How can a binder hold a surface that mixes charged side chains, aromatic rings and exposed backbone? Charges need partners, rings favor nonpolar cover, and backbone groups need well-aligned hydrogen bonds. This is the problem posed by a site spanning helix and strands on an HTH arsR-type domain-containing protein from Oscillospiraceae. Every structure and outcome here is a computer prediction, with no experiment behind it.

The target sequence: MSNILNEEAAVKVFNALSDKTRLNIVRELMSGEKACSELISRFNLSKSTFSHHAKVLARCGLVEFRREGKFLFFSLNREVLGGCIELLK

The starting nanobody: QVKLEESGGGSVQTGGSLRLTCAASGRTSSILLMGWFRQAPGKEREFVSGIQRSGRPTGYADSVKGRFTISRDNAKNTVDLQMNSLKPEDTAIYYCAAATDFSTDYGPEEFDYWGQGTQVTVSS

Backbone model:
Amino acid sequence: MSNILNEEAAVKVFNALSDKTRLNIVRELMSGEKACSELISRFNLSKSTFSHHAKVLARCGLVEFRREGKFLFFSLNREVLGGCIELLK
Amino acid sequence: QVKLEESGGGSVQTGGSLRLTCAASGRTSSILLMGWFRQAPGKEREFVSGIQRSGRPTGYADSVKGRFTISRDNAKNTVDLQMNSLKPEDTAIYYCAAATDFSTDYGPEEFDYWGQGTQVTVSS
Repeated sequence: MSNILNEEAAVKVFNALSDKTRLNIVRELMSGEKACSELISRFNLSKSTFSHHAKVLARCGLVEFRREGKFLFFSLNREVLGGCIELLK
Repeated sequence: QVKLEESGGGSVQTGGSLRLTCAASGRTSSILLMGWFRQAPGKEREFVSGIQRSGRPTGYADSVKGRFTISRDNAKNTVDLQMNSLKPEDTAIYYCAAATDFSTDYGPEEFDYWGQGTQVTVSS
């Protein structure tokens, strides 16, 4: 059973997901880590628009990032997502 | 806006351990990354380790891998650096730093907020 997320943290996650673009970014990350350039291309977003959405997702802890030189990669924190689901059960 | 306060510095013999703590206060909701830098006399400030809001470490400098562990306590809004097997070359002022954008090269210019620093001295 996944750990339950506290209500304050869960509200931040739900707020982050209350946007169609951010929801779809998270759905894309369900299949694994993606490069920043892959996500920008997939959703036909400007770099600045994508950066805005990625920051909202990262600030609530739902999305993680790692560097490889100047390149960014994003992945889903499944424990945080699972914790939100457990809170609603 | 964001205030960072370090604690836990001091003197220790080679092989010893210290735990540094950085407490963040103020408008911390925009912070994406917190971490530690250090500056030895006559050297440039260098990245030591960073940690994301999720609690996932973003990396360690090669010189500290396997000896230092960064961690985050969301309840206390603190970031800790556990420093084990300390060596004289770890002697430096250690700074807590926070970034509000994705920091891909970990340069000090990528970090928006800084603590005052805490001295760590490792004697032979």

Residues are numbered sequentially along each chain. Mutations are always in the binder, and each variant is built on and compared with the template, the best design so far.

Should Leu32 to Tyr with Tyr106 to Leu be considered a downgrade? Leu32, in CDR1, rests against target Lys55, Ala58 and Arg59; Tyr106, in CDR3, against target Arg67. No, it is a predicted upgrade, and becomes the template. Tyr32 touches target Ala58, while Leu106 covers target Phe65 and Arg67. The binder shifts: its Thr58 gains a backbone hydrogen bond with target Arg67, its Asp101 a salt bridge with target Arg59, and its Thr104 contact with target Phe65, though its Arg53 leaves target Arg59. Closer engagement of the strand may explain the gain.

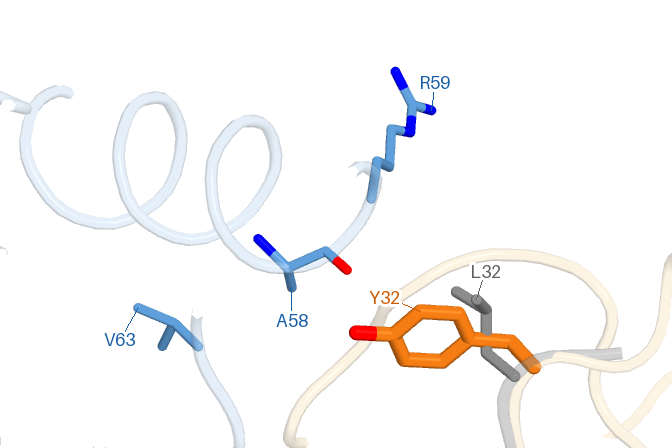
Leu32 to Tyr near target Ala58 and Arg59, with the old side chain gray, the new one orange and target residues blue. In every panel, a dashed line is a polar contact in that particular model; some don't hold up in repeat predictions, and the text doesn't count them.

True or false: with Gln52 to Trp and Asp105 to Tyr, the binder falls behind the template. Gln52, in CDR2, touches target Glu64 and hydrogen-bonds to the target's Phe65 backbone; Asp105, in CDR3, forms a salt bridge with target Arg67. True, predicted binding is far weaker. No reliable pose emerges, perhaps because bulky rings cannot reproduce those polar links.

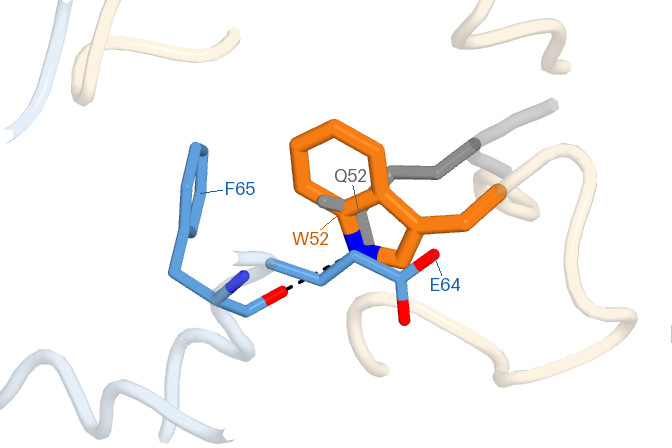
Gln52 to Trp near target Glu64 and Phe65.

Is Asp101 to Thr with Leu106 to Phe worth pursuing? Asp101, in CDR3, pairs with target Lys55 and Arg59; Leu106 covers target Phe65 and Arg67. No, it is predicted to bind much worse. Phe106 adds contact with target Leu72, but Thr101 only grazes target Lys55. The extra packing probably cannot repay two lost salt bridges.

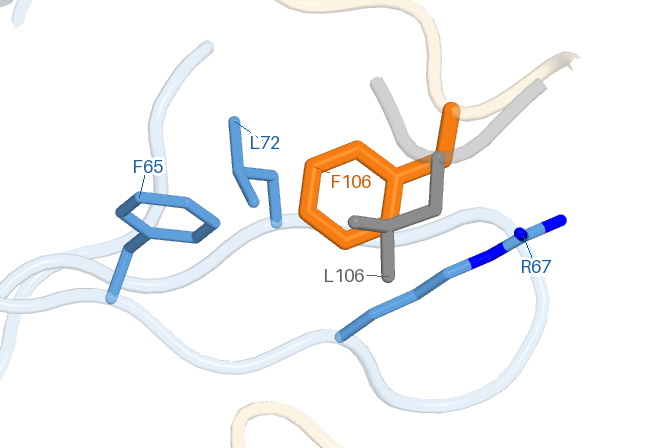
Leu106 to Phe near target Phe65, Arg67 and Leu72.

Tyr32 to Lys with Asp105 to Leu: gain, loss or wash? Tyr32 touches target Ala58, and Asp105 pairs with target Arg67. A large predicted loss, with no dependable placement. Removing an acid and adding a base plausibly suits this positively charged surface poorly.

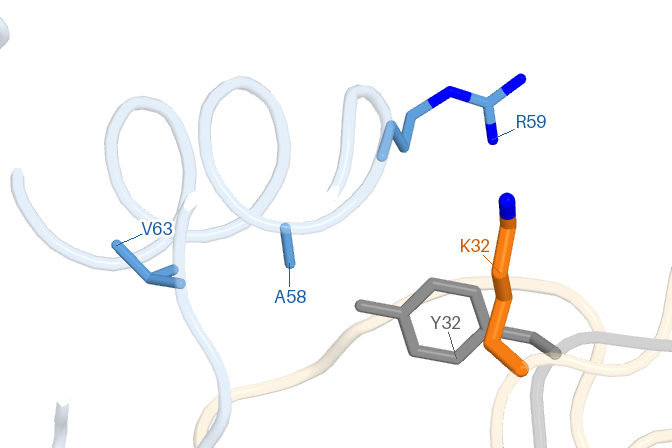
Tyr32 to Lys near target Ala58 and Arg59.

Is Pro57 to Gly with Thr104 to Leu a downgrade? Pro57, in CDR2, brushes target Phe65 and Arg66; Thr104 nestles against target Phe65, Leu72 and Phe74, with a backbone hydrogen bond to target Arg67. Yes, a steep one in the prediction, leaving the pose uncertain. Glycine may loosen CDR2, or leucine may crowd a snug niche.

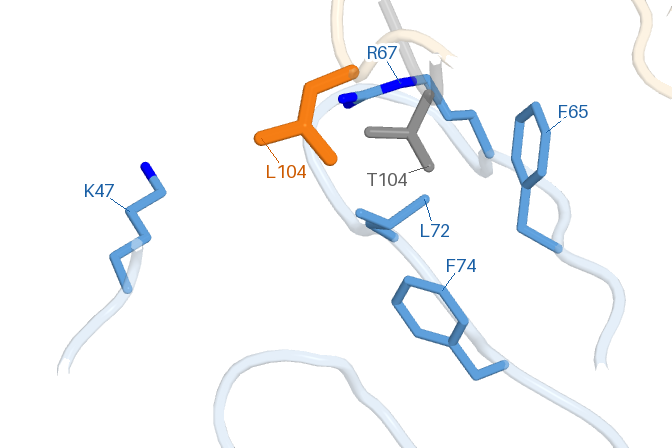
Thr104 to Leu near target Phe65, Arg67, Leu72 and Phe74.

True or false: Leu33 to Ser with Arg56 to Phe weakens predicted binding. Leu33, in CDR1, has no lasting target contact; Arg56, in CDR2, forms a salt bridge with target Glu64 and a hydrogen bond to target Ser75. True, and greatly. No convincing complex forms. Phenylalanine can make neither link, and serine might also weaken the loop's support.

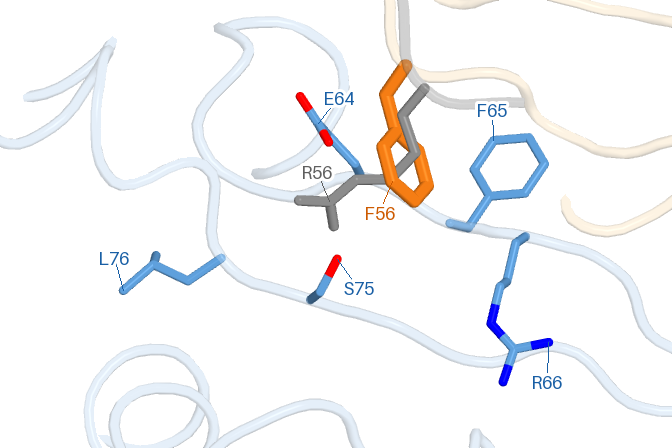
Arg56 to Phe near target Glu64 and Ser75.

Does Arg56 to Lys with Ser103 to Gly merit pursuit? Arg56 links target Glu64 and Ser75, while Ser103, in CDR3, skims target Phe65. No, modelled binding is far worse and the pose unresolved. Lysine keeps the charge but lacks arginine's broad hydrogen-bonding head, which may matter; glycine could equally unsettle CDR3.

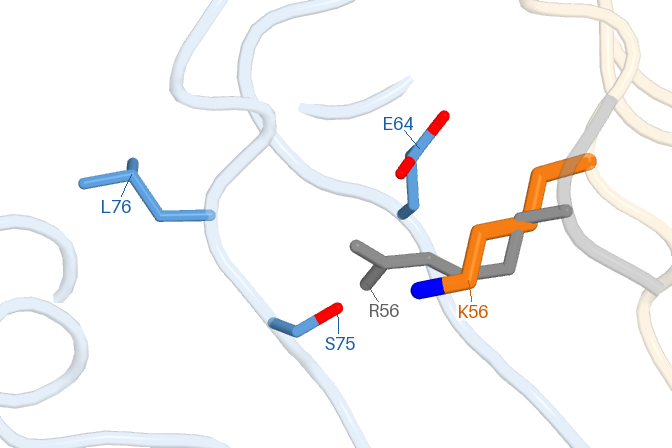
Arg56 to Lys near target Glu64 and Ser75.

A quick check on Arg56 to Gln with Asp105 to Thr: gain, loss or wash? The old residues pair with target Glu64 and Arg67, respectively. A predicted loss. Gln56 still lies against target Glu64, but Thr105 scarcely reaches target Arg67. Both salt bridges and the hydrogen bond to target Ser75 disappear, suggesting that neutral polar groups are inadequate substitutes.

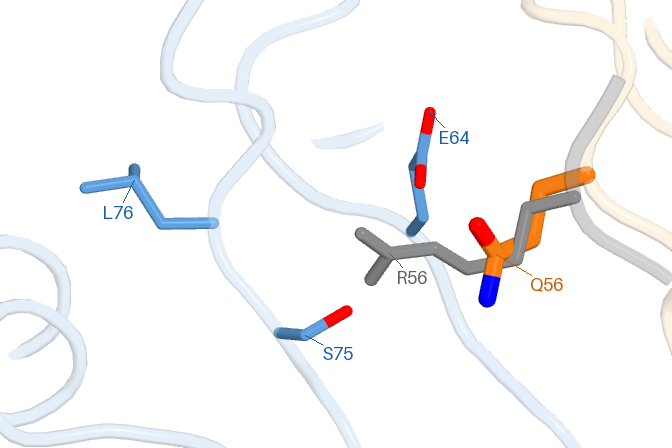
Arg56 to Gln near target Glu64 and Ser75.

Should Tyr32 to Lys with Phe102 to Asp count as a downgrade? Tyr32 touches target Ala58; Phe102, in CDR3, sits against target Lys55, Ala58 and Phe65. Yes, a severe predicted downgrade, without a trustworthy pose. Aspartate would put charge against largely nonpolar atoms, and Lys32 may be repelled by nearby target bases.

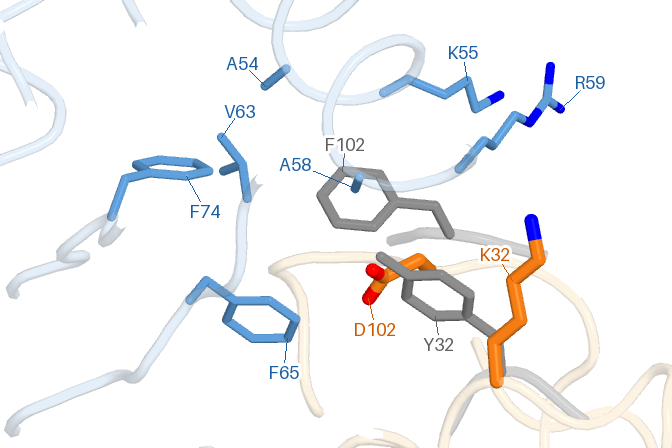
Phe102 to Asp and Tyr32 to Lys near target Lys55, Ala58, Arg59 and Phe65.

True or false: with Tyr32 to Phe and Phe102 to Leu, the binder holds less well. Both old rings touch target Ala58, and Phe102 also meets target Lys55 and Phe65. True, much less well by prediction. Phe32 spreads over target Lys55, Ala58, Arg59 and Phe65, while Leu102 leaves target Ala58 and reaches target Ser51 and Ala54. Binder Thr104 loses target Phe65, Phe74 and its bond to target Arg67, so the helix contacts seem to come at the strands' expense.

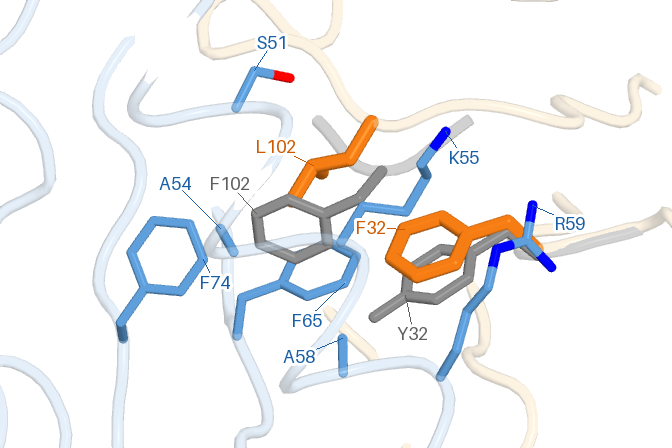
Phe102 to Leu and Tyr32 to Phe near target Ser51, Lys55, Ala58 and Phe65.

Is Ala99 to Gln with Glu110 to Asp worth pursuing? Neither CDR3 residue steadily touches the target. Yes, it is predicted to bind better, and becomes the template. The new side chains also stay off the target, although binder Tyr32 now leans on target Arg59. The contacts offer little explanation; a change in loop shape is possible.

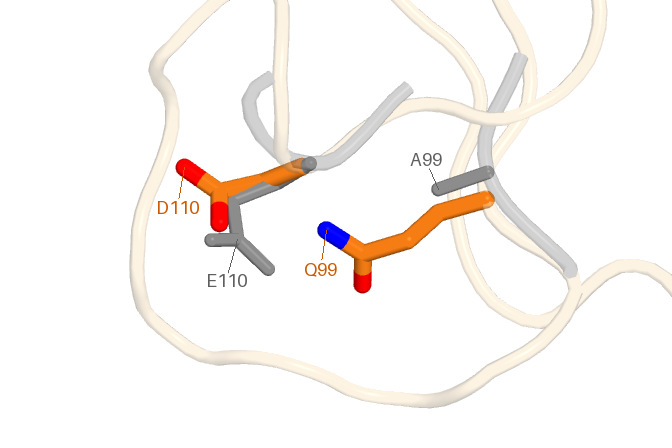
Ala99 to Gln and Glu110 to Asp, with no target residue near enough to draw.

Gain, loss or wash for Ser54 to Asn with Leu106 to Met? Ser54, in CDR2, hydrogen-bonds to target Glu64; Leu106 covers target Phe65 and Arg67. A heavy predicted loss, with no settled pose. Asparagine may be too long for that bond, or methionine too flexible for that patch.

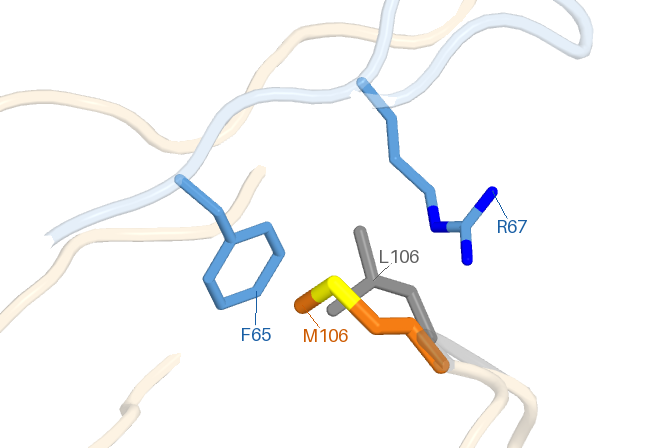
Leu106 to Met near target Phe65 and Arg67.

Is Arg56 to Tyr with Pro57 to Glu a step down? Arg56 holds target Glu64 and Ser75; Pro57 lightly touches target Phe65 and Arg66. Yes, a large one in the model, which cannot place the binder reliably. The loop trades positive for negative charge near target Glu64, probably an unfavorable exchange.

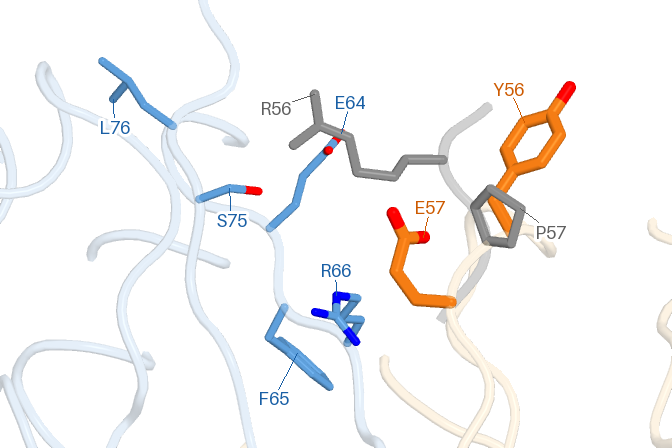
Arg56 to Tyr and Pro57 to Glu near target Glu64, Arg66 and Ser75.

True or false: Arg56 to His with Ser103 to Phe lowers predicted affinity. Arg56 bridges target Glu64 and Ser75, and Ser103 grazes target Phe65. True, sharply, and no firm pose remains. Histidine, shorter and mostly neutral, likely cannot replace arginine, while phenylalanine may lack room.

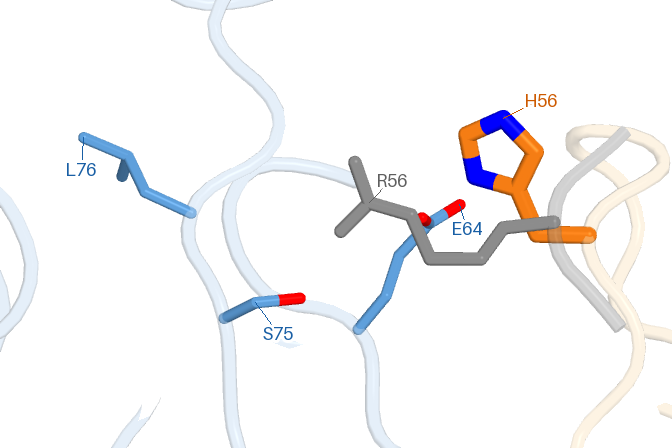
Arg56 to His near target Glu64 and Ser75.

Does Arg53 to Tyr with Thr58 to Ile deserve pursuit? In CDR2, Arg53 now has no steady target partner; Thr58 touches target Phe65 and bonds backbone to backbone with target Arg67. No, predicted binding is far poorer. Tyr53 stays clear and Ile58 keeps both interactions. Binder Tyr32 gains a hydrogen bond to target Arg59 and binder Leu33 reaches target Phe65, but binder Gln52 loses its packing there and binder Arg56 releases target Ser75. CDR2 may be seated less well.

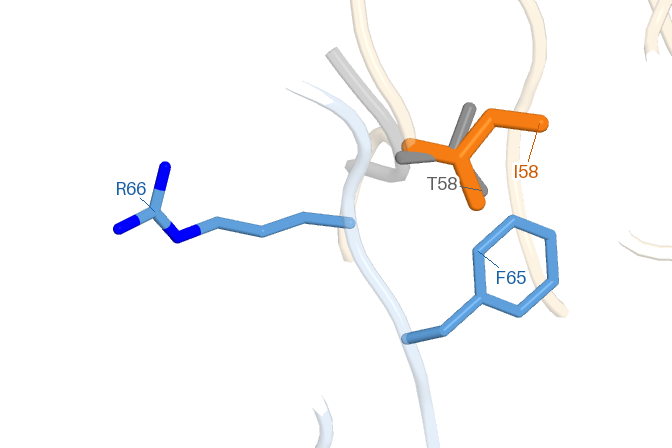
Thr58 to Ile near target Phe65 and Arg66.

Pro57 to Ile with Thr58 to Pro: gain, loss or wash? Pro57 skims target Phe65 and Arg66, while Thr58 holds target Phe65 and the target's Arg67 backbone. A large computed loss. Ile57 still brushes target Arg66 and Pro58 retains both interactions, so contacts do not account for it. Moving the proline might strain the loop.

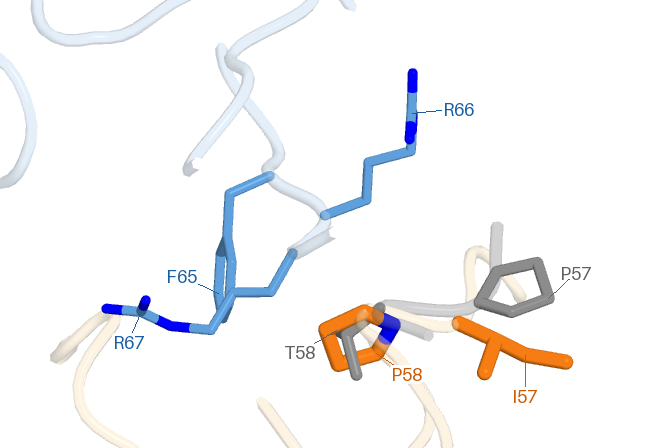
Pro57 to Ile and Thr58 to Pro near target Phe65, Arg66 and Arg67.

The best design carries Leu32 to Tyr, Ala99 to Gln, Tyr106 to Leu and Glu110 to Asp. It is predicted to bind far better than the starting nanobody, with moderate confidence in its interface.

Its sequence: QVKLEESGGGSVQTGGSLRLTCAASGRTSSIYLMGWFRQAPGKEREFVSGIQRSGRPTGYADSVKGRFTISRDNAKNTVDLQMNSLKPEDTAIYYCAAQTDFSTDLGPEDFDYWGQGTQVTVSS

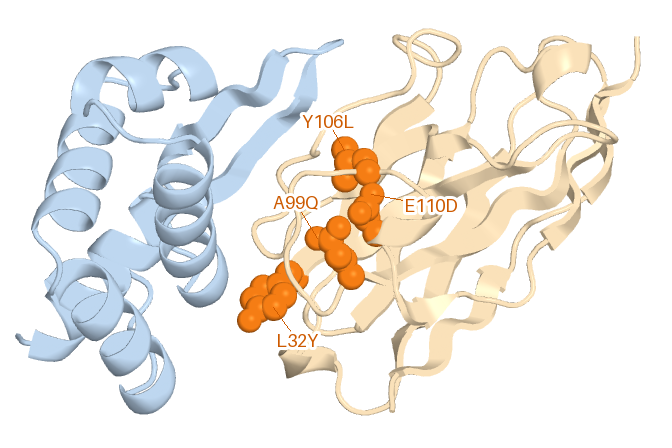
The final complex, with the target pale blue, the binder pale orange and side chains that differ from the start as orange spheres.

What does this target want? Mutations came in pairs, so individual preferences remain inferences. The predictions favor nonpolar cover around target Phe65, supplied by binder Phe102, Leu106 and the compact Thr104, which also reaches target Leu72 and Phe74. They favor hydrogen bonds along the strand, from binder Gln52 to the target's Phe65 backbone and from the backbones of binder Thr58 and Thr104 to target Arg67.

Around that center, they favor matched charges and polar partners: binder Arg56 and Ser54 at target Glu64, binder Asp105 at target Arg67, and binder Asp101 at target Arg59, against which binder Tyr32 also rests. They disfavor variants that remove those charges, put lysine at binder position 32, replace the ring at 102 or disturb the Pro57 and Thr58 pair. Even conservative swaps can fare badly in these models, and added packing does not appear to compensate for broken polar links.